# Mutating a nanobody against a PTS EIIA domain

The target, a PTS EIIA type-1 domain-containing protein from Peptostreptococcaceae: MFPIFKKKKKQEVITSCISGKIVPIEKVNDGVFSAKILGEGVGIYPHEEIVLSPCDGEIVSVMQETKHAIGIKTSNNMEILIHVGINTVSMKGLGFDIFVKEGDKVSKGDKLISFSRTLIKDNNLDDVVIMVVTNSDQFENIDFKTDIDEVSNDTIILSLDNK

The starting nanobody, numbered sequentially rather than by an antibody scheme: QVQLVESGGGLVQAGGSLRLSCAASGFTYSDYAMAWYRQAPGKEREWVAAIRSSSDLTKYADSVKGRFTISRDNAKNTVYLQMNSLKPEDTAVYYCYVLYIFEYWGQGTQVTVSA

Predicted structure:
């Protein structure tokens, strides 16, 4: 009988969900995200209007009426909330489309949300795209890479050690 | 299925105190930030307070800072709102909410503060 070797899990790698200018979550001017109430994260001031999946995973939440936010769970049980804009729940879905539903499996690069930057700004709202790890307290050393000013959908912004 | 059940409301004189509770089920409660919102008659629902999943971080609306305290007991899947020094303008239906994760609102609990 062969001994059972302890399997080393792959490092969790998260890319930016949209191209744009990345900032530490503390620099988002909302009060709640910036205070890290929902967890560790970043803001991305977008150059585009389509949010792509930052990783492989499963869709675990969808804001179906307001269409501005989704949650993705990775194989390492990391939950990532992607939230388009500040106070954009008030737009009641106007200018947003969601292309996934709860339970869907997604791959990195899959289309998730489209949104109108013009319509968000016409409503006097900020169009920053927020990525937060909502179960941050379950993980050690969450360290988003914000040293790079500009990111694309291929830019790694978080690498998590397997423990 | 997500459920949030608020309780602990009632009629109280100005200057008094109430403690609200919210029992949560149907999701992994300890993974998520929780918030309290309120809606006065004829007004939009407004945010009151929020607490991180670990209960280490809290944030309050300016109108309630120093008077209200949000807390959580992850073993009981319950979030609380201790409301002290209540004012008539605190009169509202109070709701708990899983911030930006679920589109679910319970029945809420009525708080009425008499002058």
């Amino acid at each position: 009988m062969f001994p059972i070797f302890k399997k080393k899990k792959k490092q969790e790698v998260i890319t930016s969900c949209i191209s744009g200018k990345i900032v530490p979550i503390e620099k988002v001017n909302d009060g709640v995200f910036s205070a890290k109430i929902l967890g560790e994260g970043v803001g991305i001031y977008p150059h585009e209007e389509i949010v792509l999946s930052p990783c492989d995973g499963e869709i675990v939440s969808v804001m179906q009426e307001t269409k501005h936010a989704i949650g993705i769970k990775t194989s390492n049980n990391m939950e990532i909330l992607i939230h388009v804009g500040i106070n954009t729940v008030s737009m009641k879905g106007l200018g947003f489309d969601i292309f996934v539903k709860e339970g869907d499996k997604v791959s990195k690069g899959d289309k998730l949300i489209s949104f109108s930057r013009t319509l968000i700004k016409d409503n006097n709202l900020d169009d920053v795209v927020i990525m937060v790890v909502t179960n941050s307290d379950q993980f050690e050393n969450i360290d988003f890479k914000t040293d790079i000013d500009e990111v694309s959908n291929d830019t790694i912004i978080l690498s998590l050690d397997n423990k | 299925q997500v459920q949030l059940v608020e309780s602990g409301g009632g009629l109280v004189q100005a200057g008094g105190s109430l403690r609200l509770s919210c029992a949560a089920s149907g999701f992994t409660y300890s993974d998520y930030a929780m918030a309290w919102y309120r809606q006065a008659p004829g007004k939009e629902r407004e945010w009151v307070a929020a607490i991180r999943s670990s209960s280490d971080l809290t944030k309050y609306a300016d109108s309630v800072k120093g008077r209200f305290t949000i807390s959580r007991d992850n073993a009981k899947n319950t979030v609380y709102l201790q409301m002290n020094s209540l004012k008539p303008e605190d009169t509202a239906v109070y709701y708990c909410y899983v911030l930006y994760i679920f589109e679910y609102w319970g029945q809420g609990t009525q708080v009425t503060v008499s002058a």

All structures and changes in binding described here were predicted by computation, not measured.

## 1. Y100V

Replacing Y100 in the nanobody's CDR3 with valine made predicted binding much weaker. The tyrosine had rested against target residues F33, L38, L81 and H83, whereas the mutant could not be placed reliably on the target. Valine is probably too short to cover this largely hydrophobic surface. The starting design remained the parent sequence.

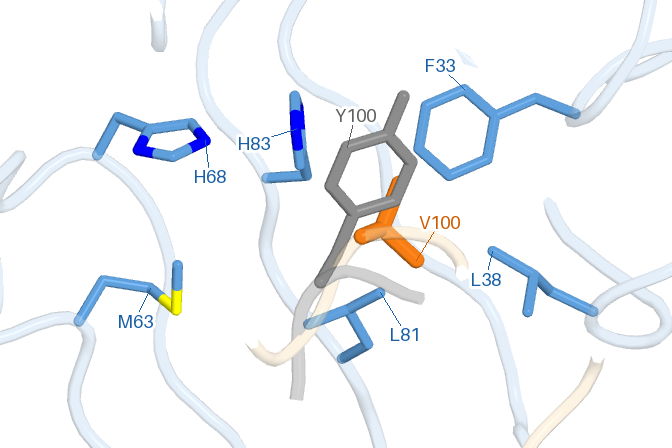
Y100V with target F33, L38, L81 and H83 (old side chain gray, new one orange, target residues blue). Here and below, any dashes link polar atoms that lie close in one sampled model; the text follows the consensus of the predictions, so the two can differ.

## 2. S30G

Predicted binding was stronger with S30G, in CDR1. Neither serine nor glycine made lasting contact with the target, but the pose shifted. In the nanobody's framework, Y37 gained a hydrogen bond to the backbone of target D30 and contact with V32, and W47 met target G31. In CDR1, D31 left target N135 and Y32 left target E79.

Glycine permits backbone angles that other residues disfavor, which may have helped the nanobody settle differently. This mutant became the parent sequence.

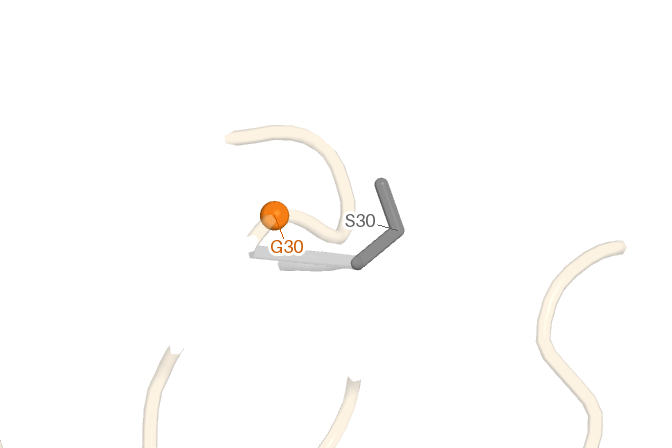
S30G, with the old binder laid onto the new pose and no target residue near enough to draw.

## 3. R52V

The CDR2 mutation R52V led to much weaker predicted binding. The arginine had hydrogen-bonded to the backbones of target I37 and T134 while lying against I37 and L38. Valine has neither that reach nor side-chain hydrogen-bond donors, which may explain why no convincing complex emerged. The mutation was dropped.

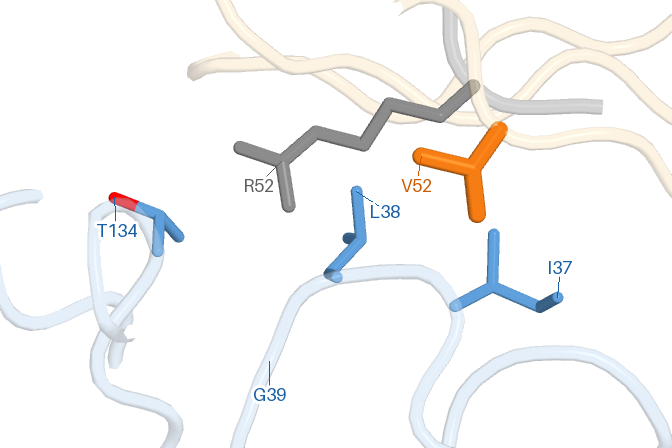
R52V beside target I37, L38, G39 and T134.

## 4. K59R

K59R, also in CDR2, gave stronger predicted binding. Lysine had leaned on target A35 and I37. Arginine kept the A35 contact and added a hydrogen bond to that residue's backbone. Since the charge was unchanged, the gain plausibly came from the guanidinium group's better geometry for reaching a backbone carbonyl. The parent sequence now carried S30G/K59R.

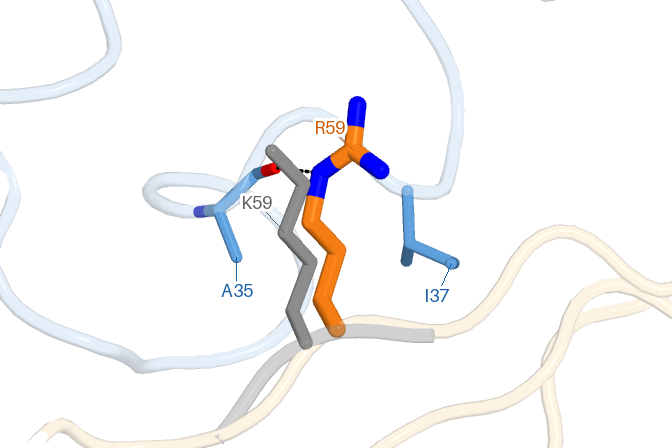
K59R beside target A35 and I37.

## 5. R59N

Changing the new arginine to asparagine weakened predicted binding. N59 still touched target A35, but its hydrogen bond went to the backbone of G31, and the pose moved. Nanobody W47 and L99 gained contact with target V32, and R52 formed a salt bridge with target D137. However, nanobody Y37 lost its hold on target D30 and V32, and A33 parted from target L38.

The shorter side chain seems to have favored a poorer overall fit, despite the new salt bridge. R59 was retained.

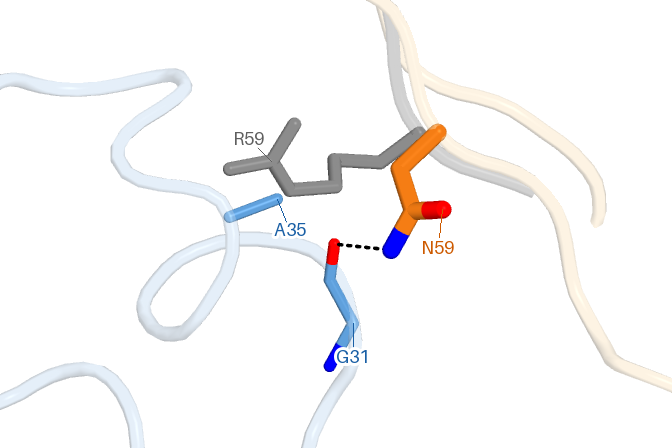
R59N with target G31 and A35, the old binder laid onto the new pose.

## 6. I101T

With I101T in CDR3, predicted binding was essentially unchanged. Isoleucine had touched target S61, while the smaller, more polar threonine found no consistent partner. That contact apparently contributed little. The parent sequence kept I101.

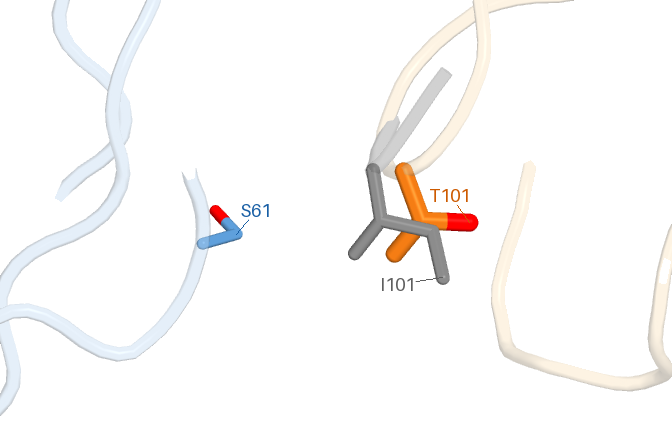
I101T near target S61.

## 7. L99G

Predicted binding became weaker when L99 in CDR3 was replaced by glycine. Leucine had nestled against target F33 and L38; glycine only grazed L38. Nearby, nanobody Y100 gained contact with target L38 but lost its hydrogen bond to E79. Nanobody I101 reached target M63 and A69, while E103 lost M63.

These rearrangements apparently could not make up for removing a hydrophobic side chain from a hydrophobic patch, and glycine may also have loosened the loop. L99 stayed.

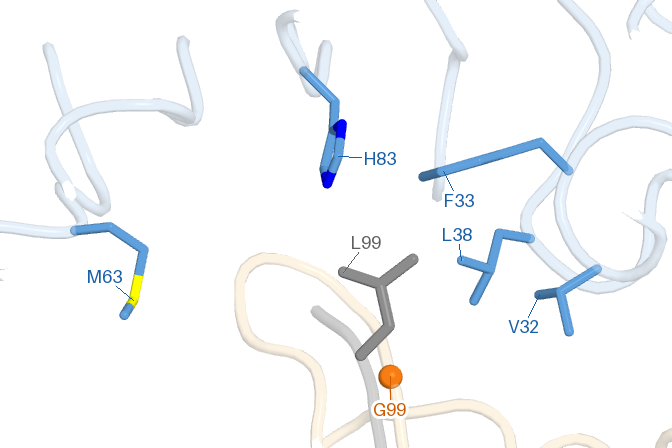
L99G with target V32, F33, L38, M63 and H83.

## 8. R52D

Aspartate at CDR2 position 52 made predicted binding far weaker. Arginine's hydrogen bonds to the target's I37 and T134 backbones gave way to a model with no dependable placement. A short, negatively charged side chain cannot donate hydrogen bonds to carbonyl oxygens and would likely be repelled by them. The parent sequence was unchanged.

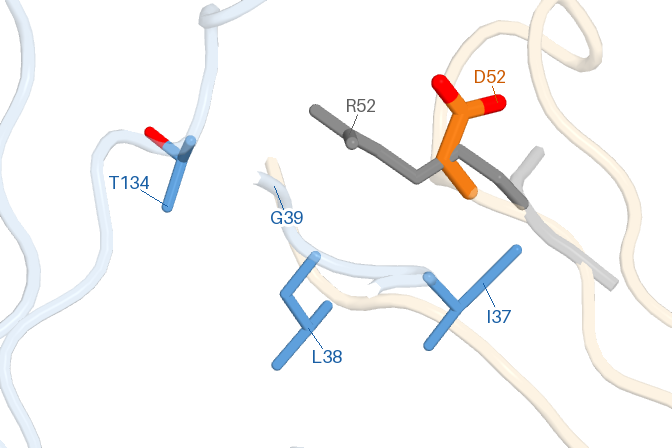
R52D beside target I37, L38, G39 and T134.

## 9. R52P

R52P also weakened predicted binding sharply, and was discarded. The model settled on no clear binding mode. Proline cannot reproduce arginine's hydrogen bonds or its long contact with target I37 and L38, and its ring may additionally have strained CDR2.

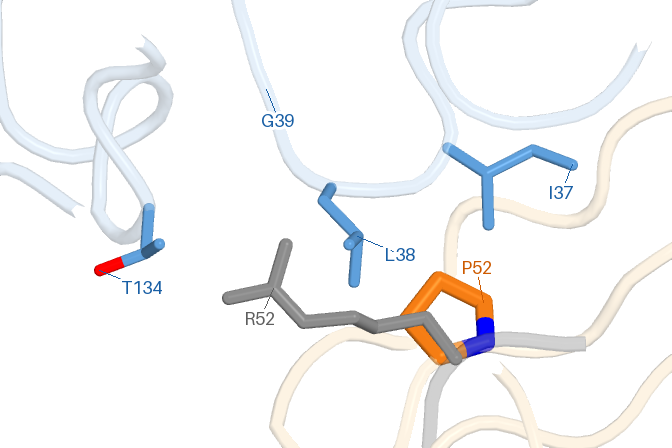
R52P beside target I37, L38, G39 and T134.

## 10. R52V

R52V, this time in the parent sequence containing R59, again gave much weaker predicted binding. As before, the mutant's position on the target was uncertain. The added arginine at 59 evidently could not stand in for R52's grip on target I37, L38 and T134, so R52 was kept.

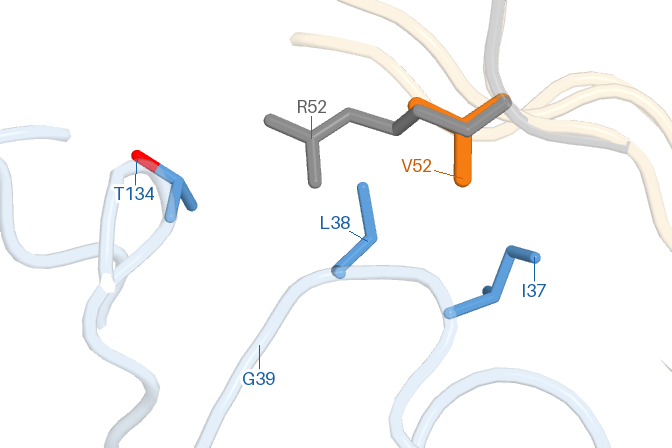
R52V with target I37, L38, G39 and T134, the variant laid onto the earlier design's pose.

## 11. L57F

Predicted binding was far weaker with the CDR2 mutation L57F. Leucine had sat against target I37, but phenylalanine yielded no trustworthy complex. Both residues are hydrophobic, so shape is the likelier cause: a broad, rigid ring may not fit where leucine did. The parent sequence retained L57.

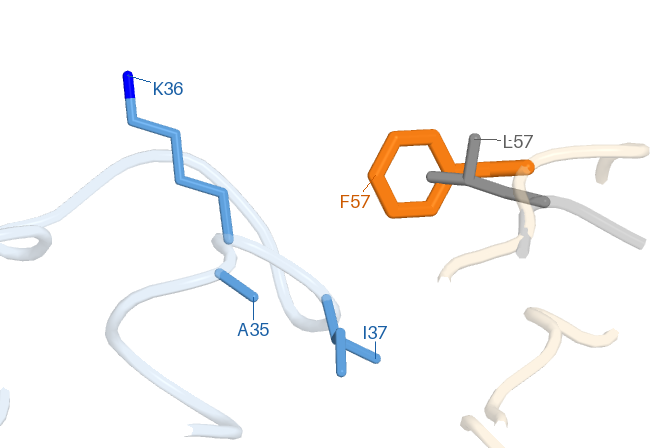
L57F near target A35, K36 and I37.

## 12. D56G

D56G, in CDR2, strengthened predicted binding. Neither residue engaged the target consistently, so contacts do not explain the gain. Glycine may have eased the loop's turn, or losing a negative charge may have helped near the target's acidic residues. The parent sequence became S30G/D56G/K59R.

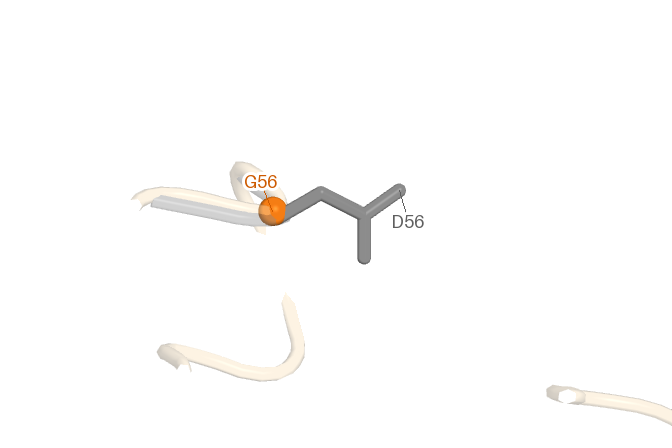
D56G, with no target residue close enough to be shown.

## 13. Y100F

Y100F left predicted binding about the same. In the current pose, this CDR3 tyrosine hydrogen-bonded to target E79 and T134 and rested on T134. Phenylalanine, lacking the hydroxyl, kept only the nonpolar contact.

Together with Y100V, this suggests that the ring mattered more than the hydroxyl, although valine was tested before the pose shifted. The parent sequence kept Y100.

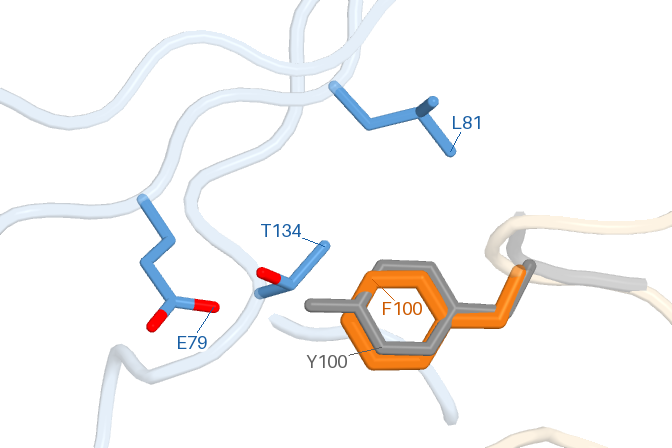
Y100F with target E79, L81 and T134.

## 14. F102Y

There was no appreciable change in predicted binding with F102Y, in CDR3. Either ring merely brushed target M63, and the added hydroxyl found no partner on the target. The mutation was not carried forward.

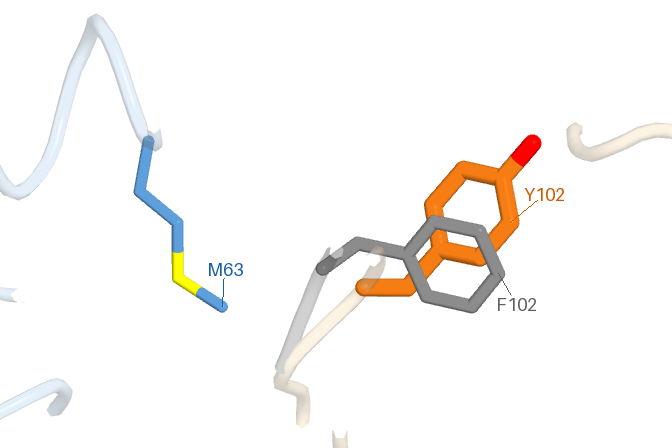
F102Y near target M63.

## 15. R52N

Asparagine at CDR2 position 52 produced much weaker predicted binding. N52 preserved a hydrogen bond to the backbone of target I37, but lost the bond to T134 and the packing against I37 and L38. Nanobody Y100 also lost its hydrogen bond to target T134.

Donating a hydrogen bond was thus not enough. Every replacement tried here was shorter than arginine and lacked its positive charge, so reach, charge or both probably mattered. R52 remained.

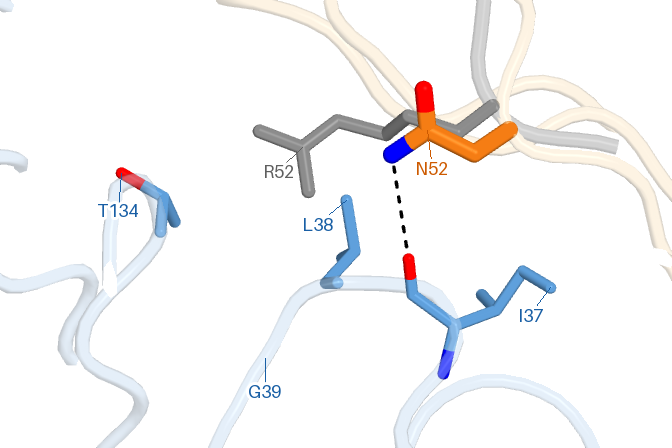
R52N beside target I37, L38, G39 and T134.

## 16. A33V

Predicted binding held about level with A33V, in CDR1. Alanine had touched target L38; valine reached V32 and I37 as well, and nanobody R52 gained a hydrogen bond to the backbone of target L38. There was apparently room for the larger residue, but the contacts do not explain why it brought no benefit. The parent sequence kept A33.

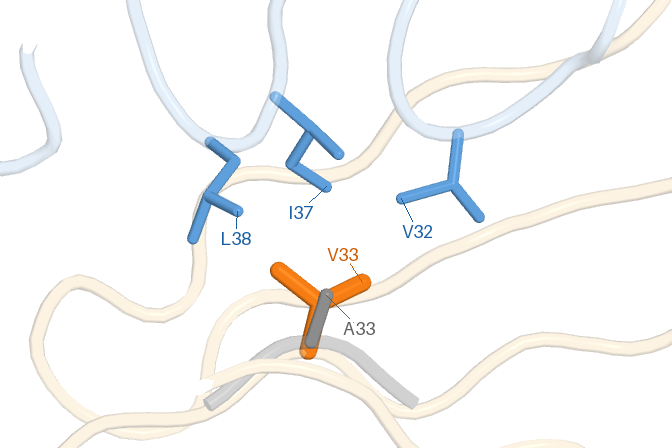
A33V with target V32, I37 and L38.

## The final design and what the target wants

The best design carried S30G/D56G/K59R. Its predicted binding was much stronger than that of the starting nanobody, and its interface was modelled with confidence.

Final sequence: QVQLVESGGGLVQAGGSLRLSCAASGFTYGDYAMAWYRQAPGKEREWVAAIRSSSGLTRYADSVKGRFTISRDNAKNTVYLQMNSLKPEDTAVYYCYVLYIFEYWGQGTQVTVSA

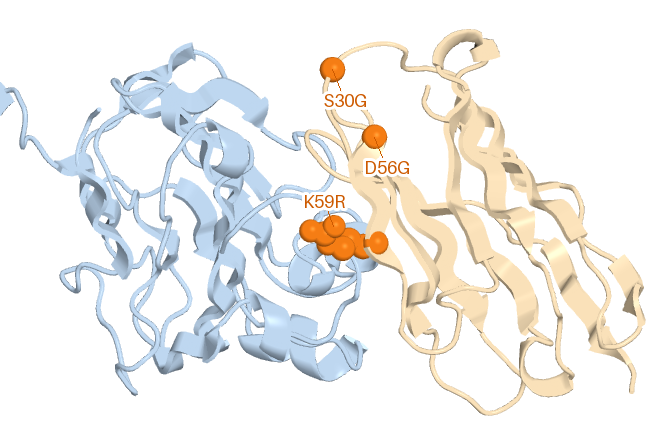
The final complex, with the target pale blue, the nanobody pale orange and side chains that differ from the start as orange spheres.

The predictions favor a binder that covers the target's hydrophobic V32, F33, I37 and L38 while hydrogen-bonding to nearby backbone. Arginine was preferred at nanobody position 52, bridging the backbones of target I37 and T134, and at 59, bonding to that of A35. Leucine suited position 57, against target I37, and position 99, against V32, F33 and L38. At 100, either tyrosine or phenylalanine served. Glycine was favored at 30 and 56, outside direct contact.

Nanobody Y37, W47, A50 and Y97 also lined the target's stretch from D30 to I37, while E103 hydrogen-bonded to target H68 and H83, and W105 touched N87. These were never mutated, so their importance is untested. Positions 33, 101 and 102 tolerated modest changes without gain.

The predictions argue against shortening either arginine, putting an aromatic ring at 57, stripping the side chain from 99 or shrinking 100 to valine.